The target was a ZmpA/ZmpB/ZmpC family metallo-endopeptidase-related protein from Streptococcus pneumoniae, possibly a single domain of it. The site was a stretch of loops near the end of the chain, faced mainly by helices 3 and 4 of a 79-residue minibinder. All structures and outcomes here were computed, and none was measured experimentally.

Target sequence: EYIHYIEKPVPKVNNVYYNFNELVRDMQEHPNDEFKLGADLNATNVSAFGKSYVTKDFKGKLLSDGDNHYTIHNLSRPLFGNVIGGTIKNINLGNVDINMPLANQV

Starting binder: MSKLEKFLKKFIKNNGDVSDKESVKAFLDAYEAEDKSSKTSKEIYKELNKKAKKLFPTSSEAMQFLNMFMNVMAERAES

Predicted structure:
Amino acid sequence: EYIHYIEKPVPKVNNVYYNFNELVRDMQEHPNDEFKLGADLNATNVSAFGKSYVTKDFKGKLLSDGDNHYTIHNLSRPLFGNVIGGTIKNINLGNVDINMPLANQV
Amino acid sequence: MSKLEKFLKKFIKNNGDVSDKESVKAFLDAYEAEDKSSKTSKEIYKELNKKAKKLFPTSSEAMQFLNMFMNVMAERAES
């Protein structure tokens, strides 16, 4: 069902992403590069490389294409373990679904 | 203004380091010591997510703070 709404078979143009899985893969492989969201993205059922989606130190840029402010929904892990000199602009985070809730000890 | 917003403003005023996990842990510890409401980390995250971009000088700092807060949430869940 989700495939019909978000699949982009055409190769990415100028590092613009319409699929969260592809974004995570490429940020992990090229953590110094610039990445742009082309739409709101959904993290549901996307595998993380570790305790965070991207485990390499992120030194690049993450932003939305054009004058947009797209949202990443349903993160179940932190997006990045470390952001080391990188920037994150013009995006929003929606609700998160971290499966191991934090609780105050009584 | 909520207690959480006051603590966040203090973190920002004191040049809190959004890239330093220990600084963000200290923020959460200090807030939890003062706030007796028994809020979950998810509830705290939701309020931070609403407020951070309005309060940080740049959206990148706000986003880096939220990202580091999620790392603190995940670490505490493992413990």
């Amino acid at each position: 069902e989700y495939i019909h709404y978000i699949e982009k078979p055409v190769p990415k143009v100028n590092n613009v992403y319409y699929n969260f899985n592809e974004l995570v893969r490429d940020m992990q492989e090229h953590p110094n590069d610039e990445f742009k969201l082309g739409a709101d993205l959904n993290a549901t059922n996307v595998s993380a490389f570790g305790k965070s989606y991207v485990t390499k130190d992120f030194k690049g840029k993450l932003l939305s294409d054009g004058d947009n402010h797209y949202t990443i929904h349903n993160l179940s892990r932190p997006l990045f373990g470390n952001v080391i000199g990188g920037t994150i602009k013009n995006i929003n985070l929606g609700n998160v679904d971290i499966n191991m809730p934090l609780a105050n000890q009584v | 203004m909520s207690k959480l917003e006051k603590f966040l403003k203090k973190f920002i005023k004191n040049n809190g380091d959004v890239s330093d996990k220990e600084s963000v842990k200290a923020f959460l510890d200090a807030y939890e010591a003062e706030d007796k409401s028994s809020k979950t980390s998810k509830e705290i995250y939701k309020e931070l997510n609403k407020k951070a971009k309005k309060l940080f000088p740049t959206s990148s700092e706000a986003m880096q703070f939220l990202n580091m807060f999620m790392n603190v949430m995940a670490e505490r869940a493992e413990s």

Every variant mutated the binder and was compared with the baseline, the best design up to that point.

## Variant 1

Asn49Leu/Gln64Met/Met70Gln was predicted to bind far worse. Positions 49 and 64 traded hydrogen bonds to the backbone of target Leu93 and Gly86 for packing, while Gln70 put a polar group in a hydrophobic patch and lost target Leu75 and Ile98. Any of these could have been costly.

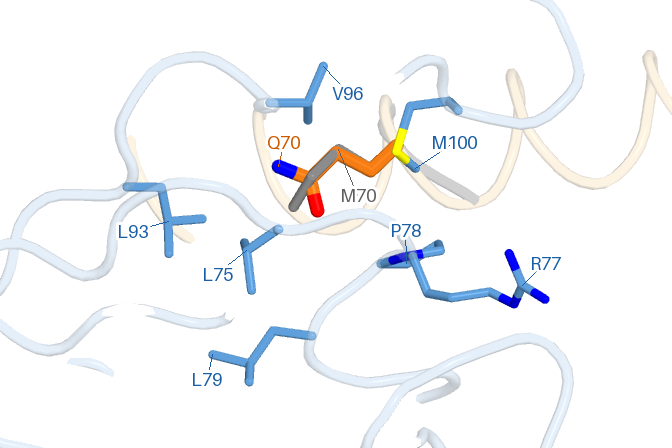
Met70Gln near target Leu75, Pro78 and Met100, with the old side chain gray, the new one orange and target residues blue. Throughout, dashed lines are the polar contacts of just the one model drawn; only those that persist from model to model count as bonds in the text.

## Variant 2

Asn49Thr scored below the baseline. In helix 3, asparagine had hydrogen-bonded to the backbone of target Leu93, which threonine only grazed. The shorter side chain probably could not reach far enough to bond.

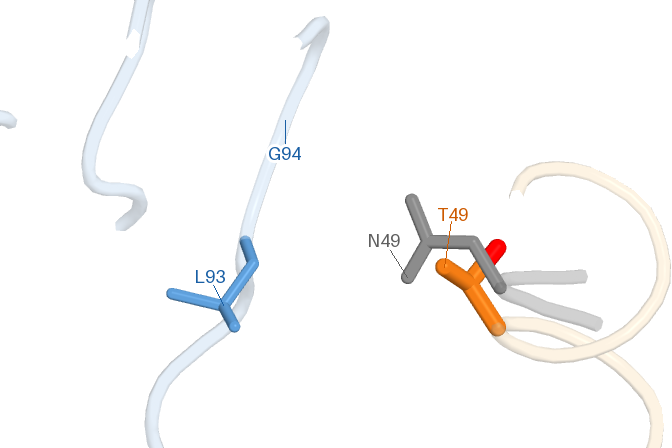
Asn49Thr beside target Leu93 and Gly94.

## Variant 3

Tyr45Met was predicted to be harmless but offered no gain, so it was not kept. Methionine packed against target Val96 as tyrosine had, suggesting that this helix 3 contact did not require a ring.

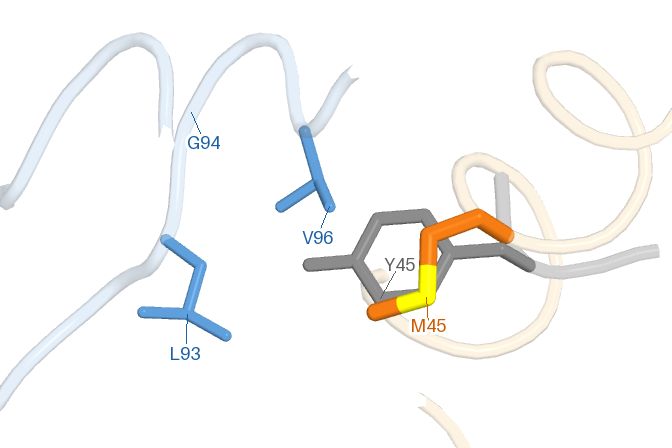
Tyr45Met with target Leu93, Gly94 and Val96.

## Variant 4

With Asn71Leu, the modelled interface deteriorated sharply. Leucine still rested on target Pro78 but could not make asparagine's hydrogen bond to the backbone of target Phe80, and binder Ala74 lost its packing. The amide seemed to anchor this part of helix 4.

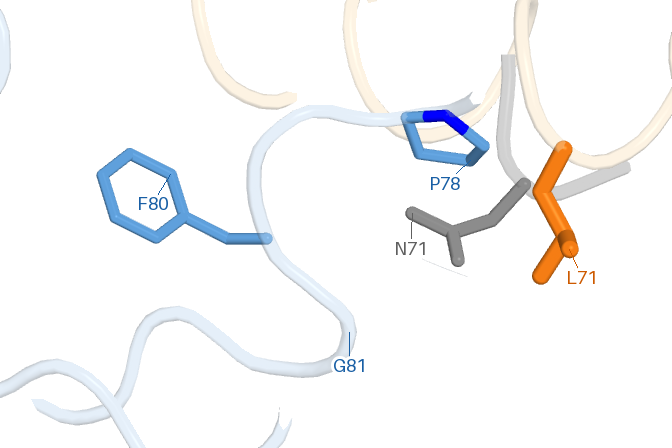
Asn71Leu near target Pro78, Phe80 and Gly81.

## Variant 5

Glu32Leu/Lys53Tyr/Ala77Gln was expected to hurt binding. Tyr53 bonded to the backbone of target Ile91 and Leu93 but lost lysine's hydrogen bond to target Asn92. Gln77 gained packing on target Pro101, and Leu32 added little. Binder Gln64 also lost its backbone bond, leaving no single clear cause.

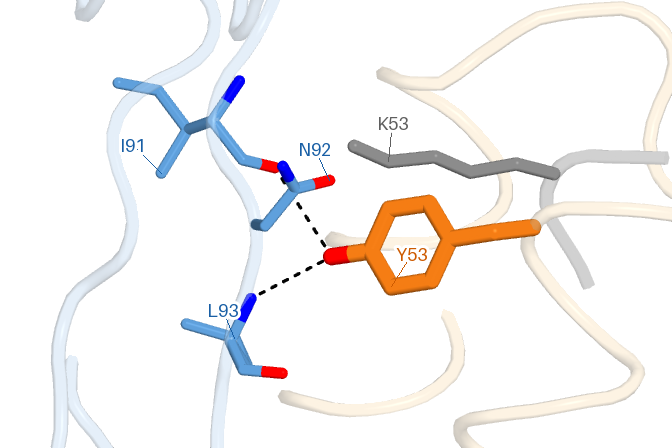
Lys53Tyr against target Ile91, Asn92 and Leu93.

## Variant 6

Lys42His/Tyr45Trp/Asn67Arg scored far below the baseline. The complex could not be modelled confidently, so the new contacts were unknown. Asn67 had bonded to the backbone of target Leu79 and Phe80, where a long arginine may not have fitted, but the other two mutations, both near target Val96, could also have contributed.

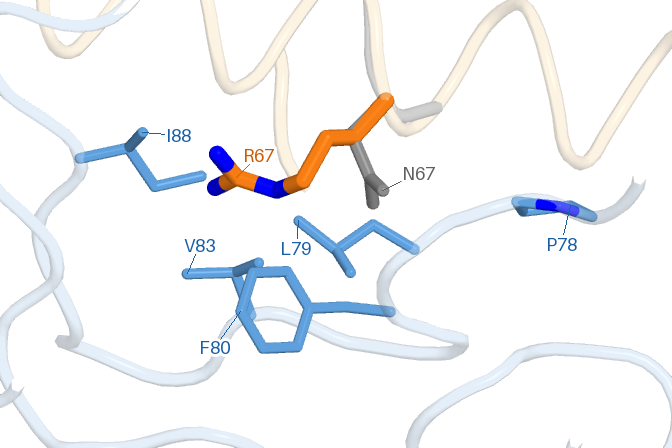
Asn67Arg, overlaid on the baseline pose, near target Leu79, Phe80 and Val83.

## Variant 7

Glu32Arg/Leu66Tyr/Met73Leu was predicted to be very harmful. Tyr66 packed on target Leu93, which leucine had only brushed, Leu73 moved from target Ile98 to Leu102, and Arg32 found no lasting partner. The binder shifted, perhaps to accommodate the tyrosine, and its Lys53 and Met70 each lost a contact.

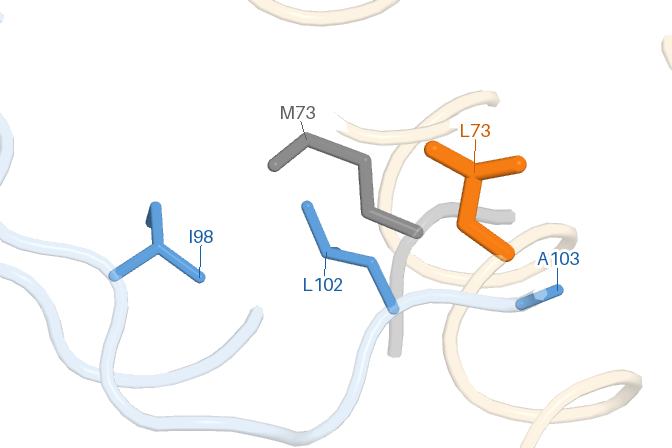
Met73Leu with target Ile98, Leu102 and Ala103.

## Variant 8

Lys46Asp left predicted binding about unchanged and was not adopted. Both side chains made only glancing contact with target Asn95, which probably explains why reversing the charge mattered so little.

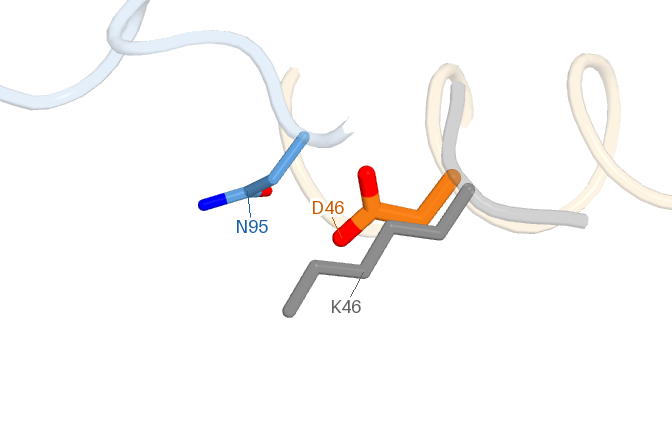
Lys46Asp beside target Asn95.

## Variant 9

The modelled interface deteriorated greatly with Lys53Met/Met70Gln/Glu78Asp. Met53 lacked lysine's hydrogen bonds to target Ile91 and Asn92, while Asp78 kept the salt bridge to target Lys51. Gln70 left target Leu75 and bonded to the backbone of target Leu79. The pose shifted and binder Asn67 lost its own bond to Leu79, suggesting competition between the two amides.

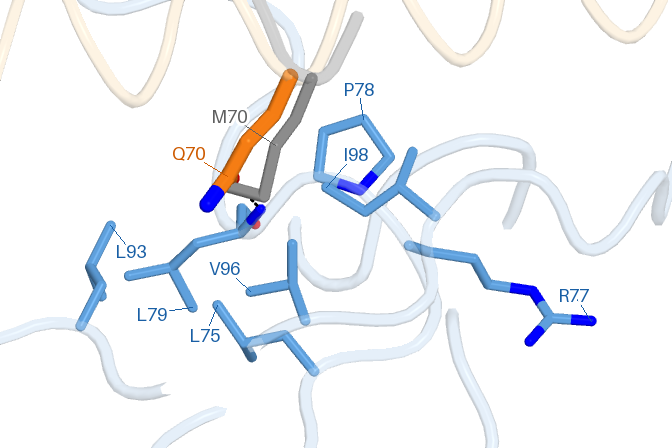
Met70Gln among target Leu75, Pro78, Leu79 and Ile98.

## Variant 10

Met70Leu was predicted to bind better and became the baseline. In helix 4, leucine kept methionine's packing on target Pro78 and Ile98 and exchanged target Leu75 for Val96. Binder Lys42 gained a bond to that valine's backbone. A compact, less flexible hydrophobic side chain may have fitted this patch more snugly.

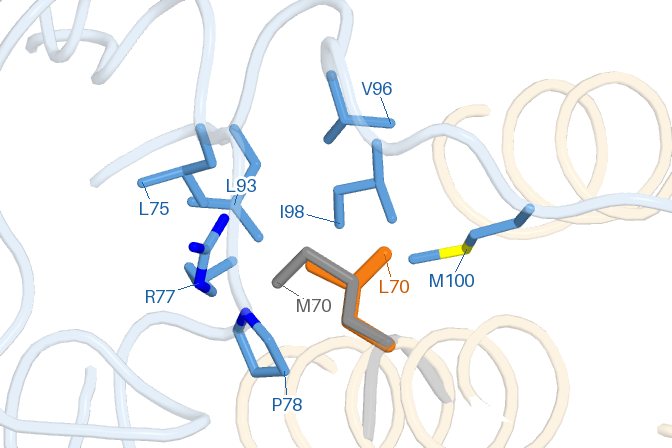
Met70Leu among target Leu75, Pro78, Val96 and Ile98.

## Variant 11

Met63Ile/Ala74Gly/Ala77Met scored below the new baseline. Ile63 retained packing on target Ile88, Ile91 and Leu93, and Met77 reached target Met100 and Pro101. However, Gly74 lost target Pro78, and binder Lys42 and Lys53 lost backbone bonds. Glycine may also have loosened helix 4.

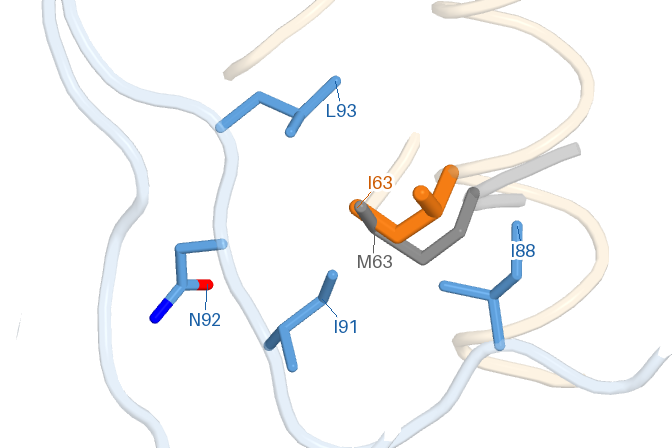
Met63Ile against target Ile88, Ile91 and Leu93.

## Variant 12

Ser37Asp/Leu70Phe/Glu78Ile was expected to hurt binding badly. Phe70 added contacts with target Leu75 and Arg77, but binder Lys42 and Tyr45 lost backbone bonds, possibly because the ring pushed the surfaces apart. Ile78 also gave up the salt bridge to target Lys51, while position 37 still made no lasting contact.

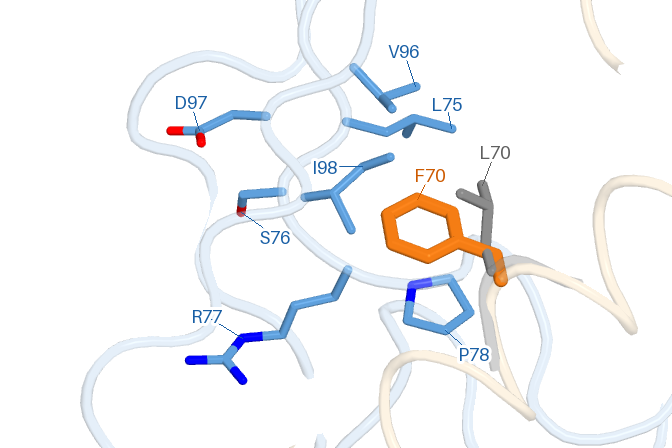
Leu70Phe with target Leu75, Arg77, Pro78, Val96 and Ile98.

## Variant 13

Lys53Phe was predicted to bind worse. Lysine had hydrogen-bonded to target Asn92 and the backbone of target Ile91, whereas phenylalanine hardly met the target. As with tyrosine and methionine earlier, the amino group was gone, suggesting that this spot favored a flexible hydrogen-bond donor.

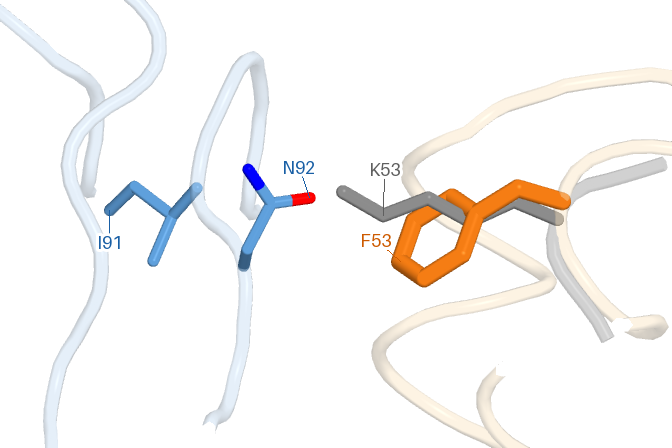
Lys53Phe near target Ile91 and Asn92.

## Variant 14

With Ser59Asp/Ser60Asn/Glu78Asp, the modelled interface improved, and all three were carried forward. In the loop before helix 4, Asp59 turned a faint contact into packing on target Lys89 and a bond to the backbone of target Asn90. Asn60 kept the bond to the backbone of target Ile88 and added packing on target Thr87. Asp78 moved the salt bridge from target Lys51 to Arg77.

Farther away, binder Leu28, Glu32 and Ser41 engaged target Met100 and Ala103, although binder Lys42 lost its bond. No single mutation could be credited.

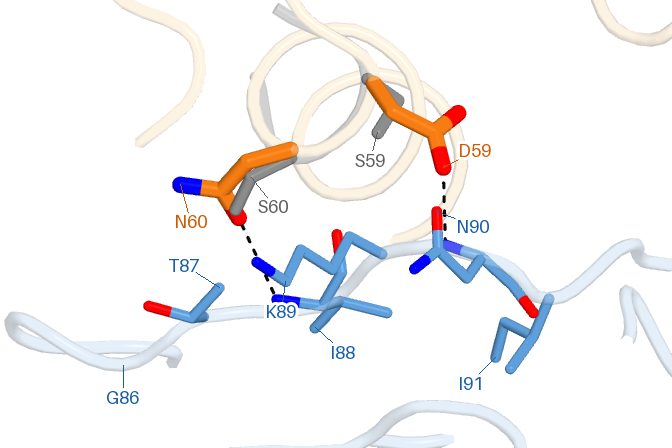
Ser60Asn and Ser59Asp along target Thr87, Ile88, Lys89 and Asn90.

## Variant 15

Met73Ile was predicted to be harmful. Methionine had spanned target Ile98 and Met100, but the shorter, branched isoleucine reached only Met100. The recently gained contacts of binder Leu28, Glu32 and Ser41 also vanished, so length seemed to matter here.

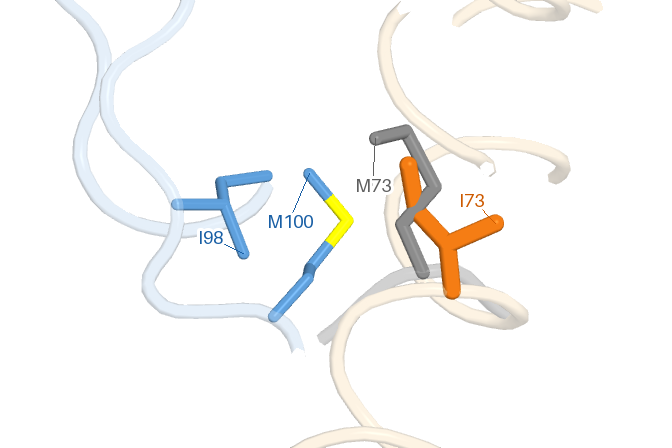
Met73Ile beside target Ile98 and Met100.

## Variant 16

Leu4Met/Thr40Ser/Lys51Glu scored below the baseline. Binder positions 4 and 51 had no stable target contact before or after, and position 40 lost only a light touch on target Leu102. Binder Leu28, Glu32 and Arg76 lost contacts, but the mutated residues' own contacts did not explain why.

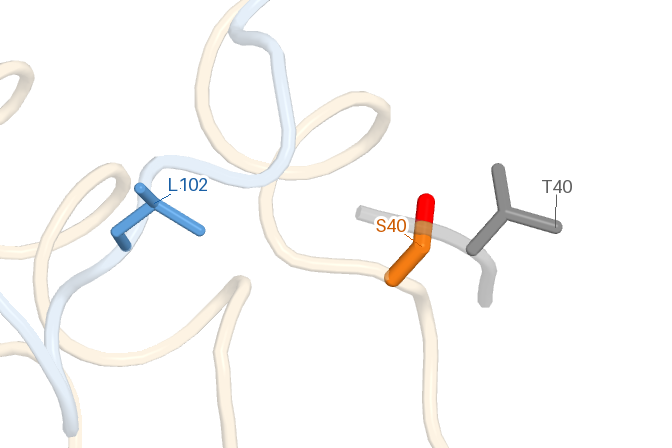
Thr40Ser near target Leu102.

## Variant 17

Asn67Ile was predicted to bind much worse. Isoleucine packed on target Phe80 and Ile88 but could not replace asparagine's bonds to the backbone of target Leu79 and Phe80. Binder Leu28, Glu32 and Ser41 also lost contacts. Burying backbone polar groups without a partner probably outweighed the extra packing.

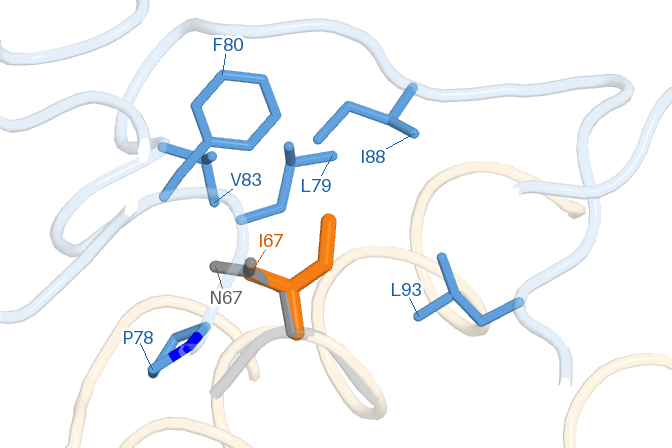
Asn67Ile among target Leu79, Phe80 and Ile88.

## Variant 18

Asn49Met/Asp59Glu/Asn60Ser was expected to hurt binding. Met49 swapped the bond to the backbone of target Leu93 for packing on target Gly94, Glu59 preserved aspartate's contacts, and Ser60 lost target Thr87. Binder Leu28, Glu32 and Ser41 again disengaged. The lost Leu93 bond was a plausible cause, given variant 2.

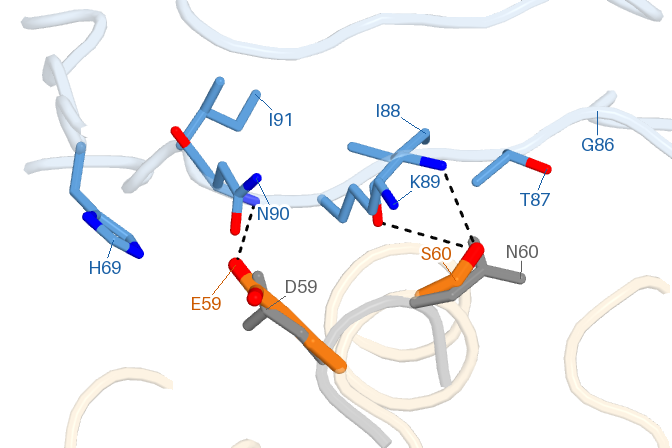
Asp59Glu and Asn60Ser along target Thr87, Ile88, Lys89 and Asn90.

## The final design

The best design was variant 14, carrying Ser59Asp/Ser60Asn/Met70Leu/Glu78Asp. It was predicted to bind better than the start, with a confidently modelled interface.

Final binder: MSKLEKFLKKFIKNNGDVSDKESVKAFLDAYEAEDKSSKTSKEIYKELNKKAKKLFPTDNEAMQFLNMFLNVMAERADS

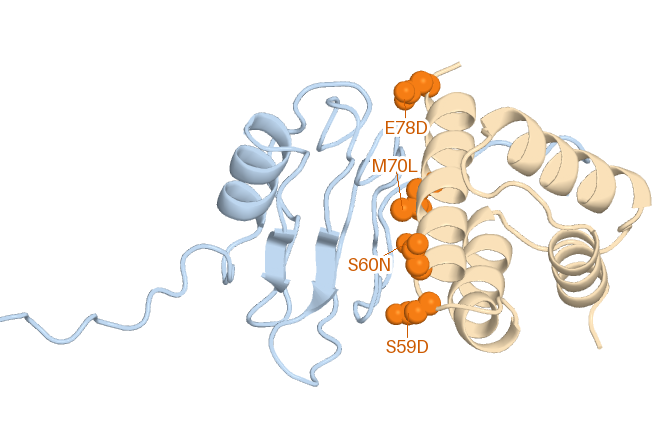
The final complex, with the target pale blue, the binder pale orange and side chains that differ from the start as orange spheres.

## What the target wants

The predictions favored polar side chains that bonded to the target's exposed loop backbone: binder Asn49 to Leu93, Lys53 to Ile91, Asn67 to Leu79 and Phe80, and Asn71 to Phe80. Every variant replacing one of these scored lower, including a single mutation at each. Binder Gln64, bonded to target Gly86, played a similar role but was never tested alone.

Between these anchors, the models favored hydrophobic side chains of suitable shape: leucine at binder position 70 against target Pro78 and Val96, and a long methionine at 73 across target Ile98 and Met100. Binder Met63 covered target Ile88, Ile91 and Leu93, and position 45 accepted tyrosine or methionine. At the edges, binder Asp59, Asn60 and Asp78 were favored as a set.

The predictions argued chiefly against trading backbone hydrogen bonds for hydrophobic packing and against isoleucine at binder position 73. Glutamine or phenylalanine at 70 and glycine at 74 also looked unfavorable, though these appeared only alongside other mutations.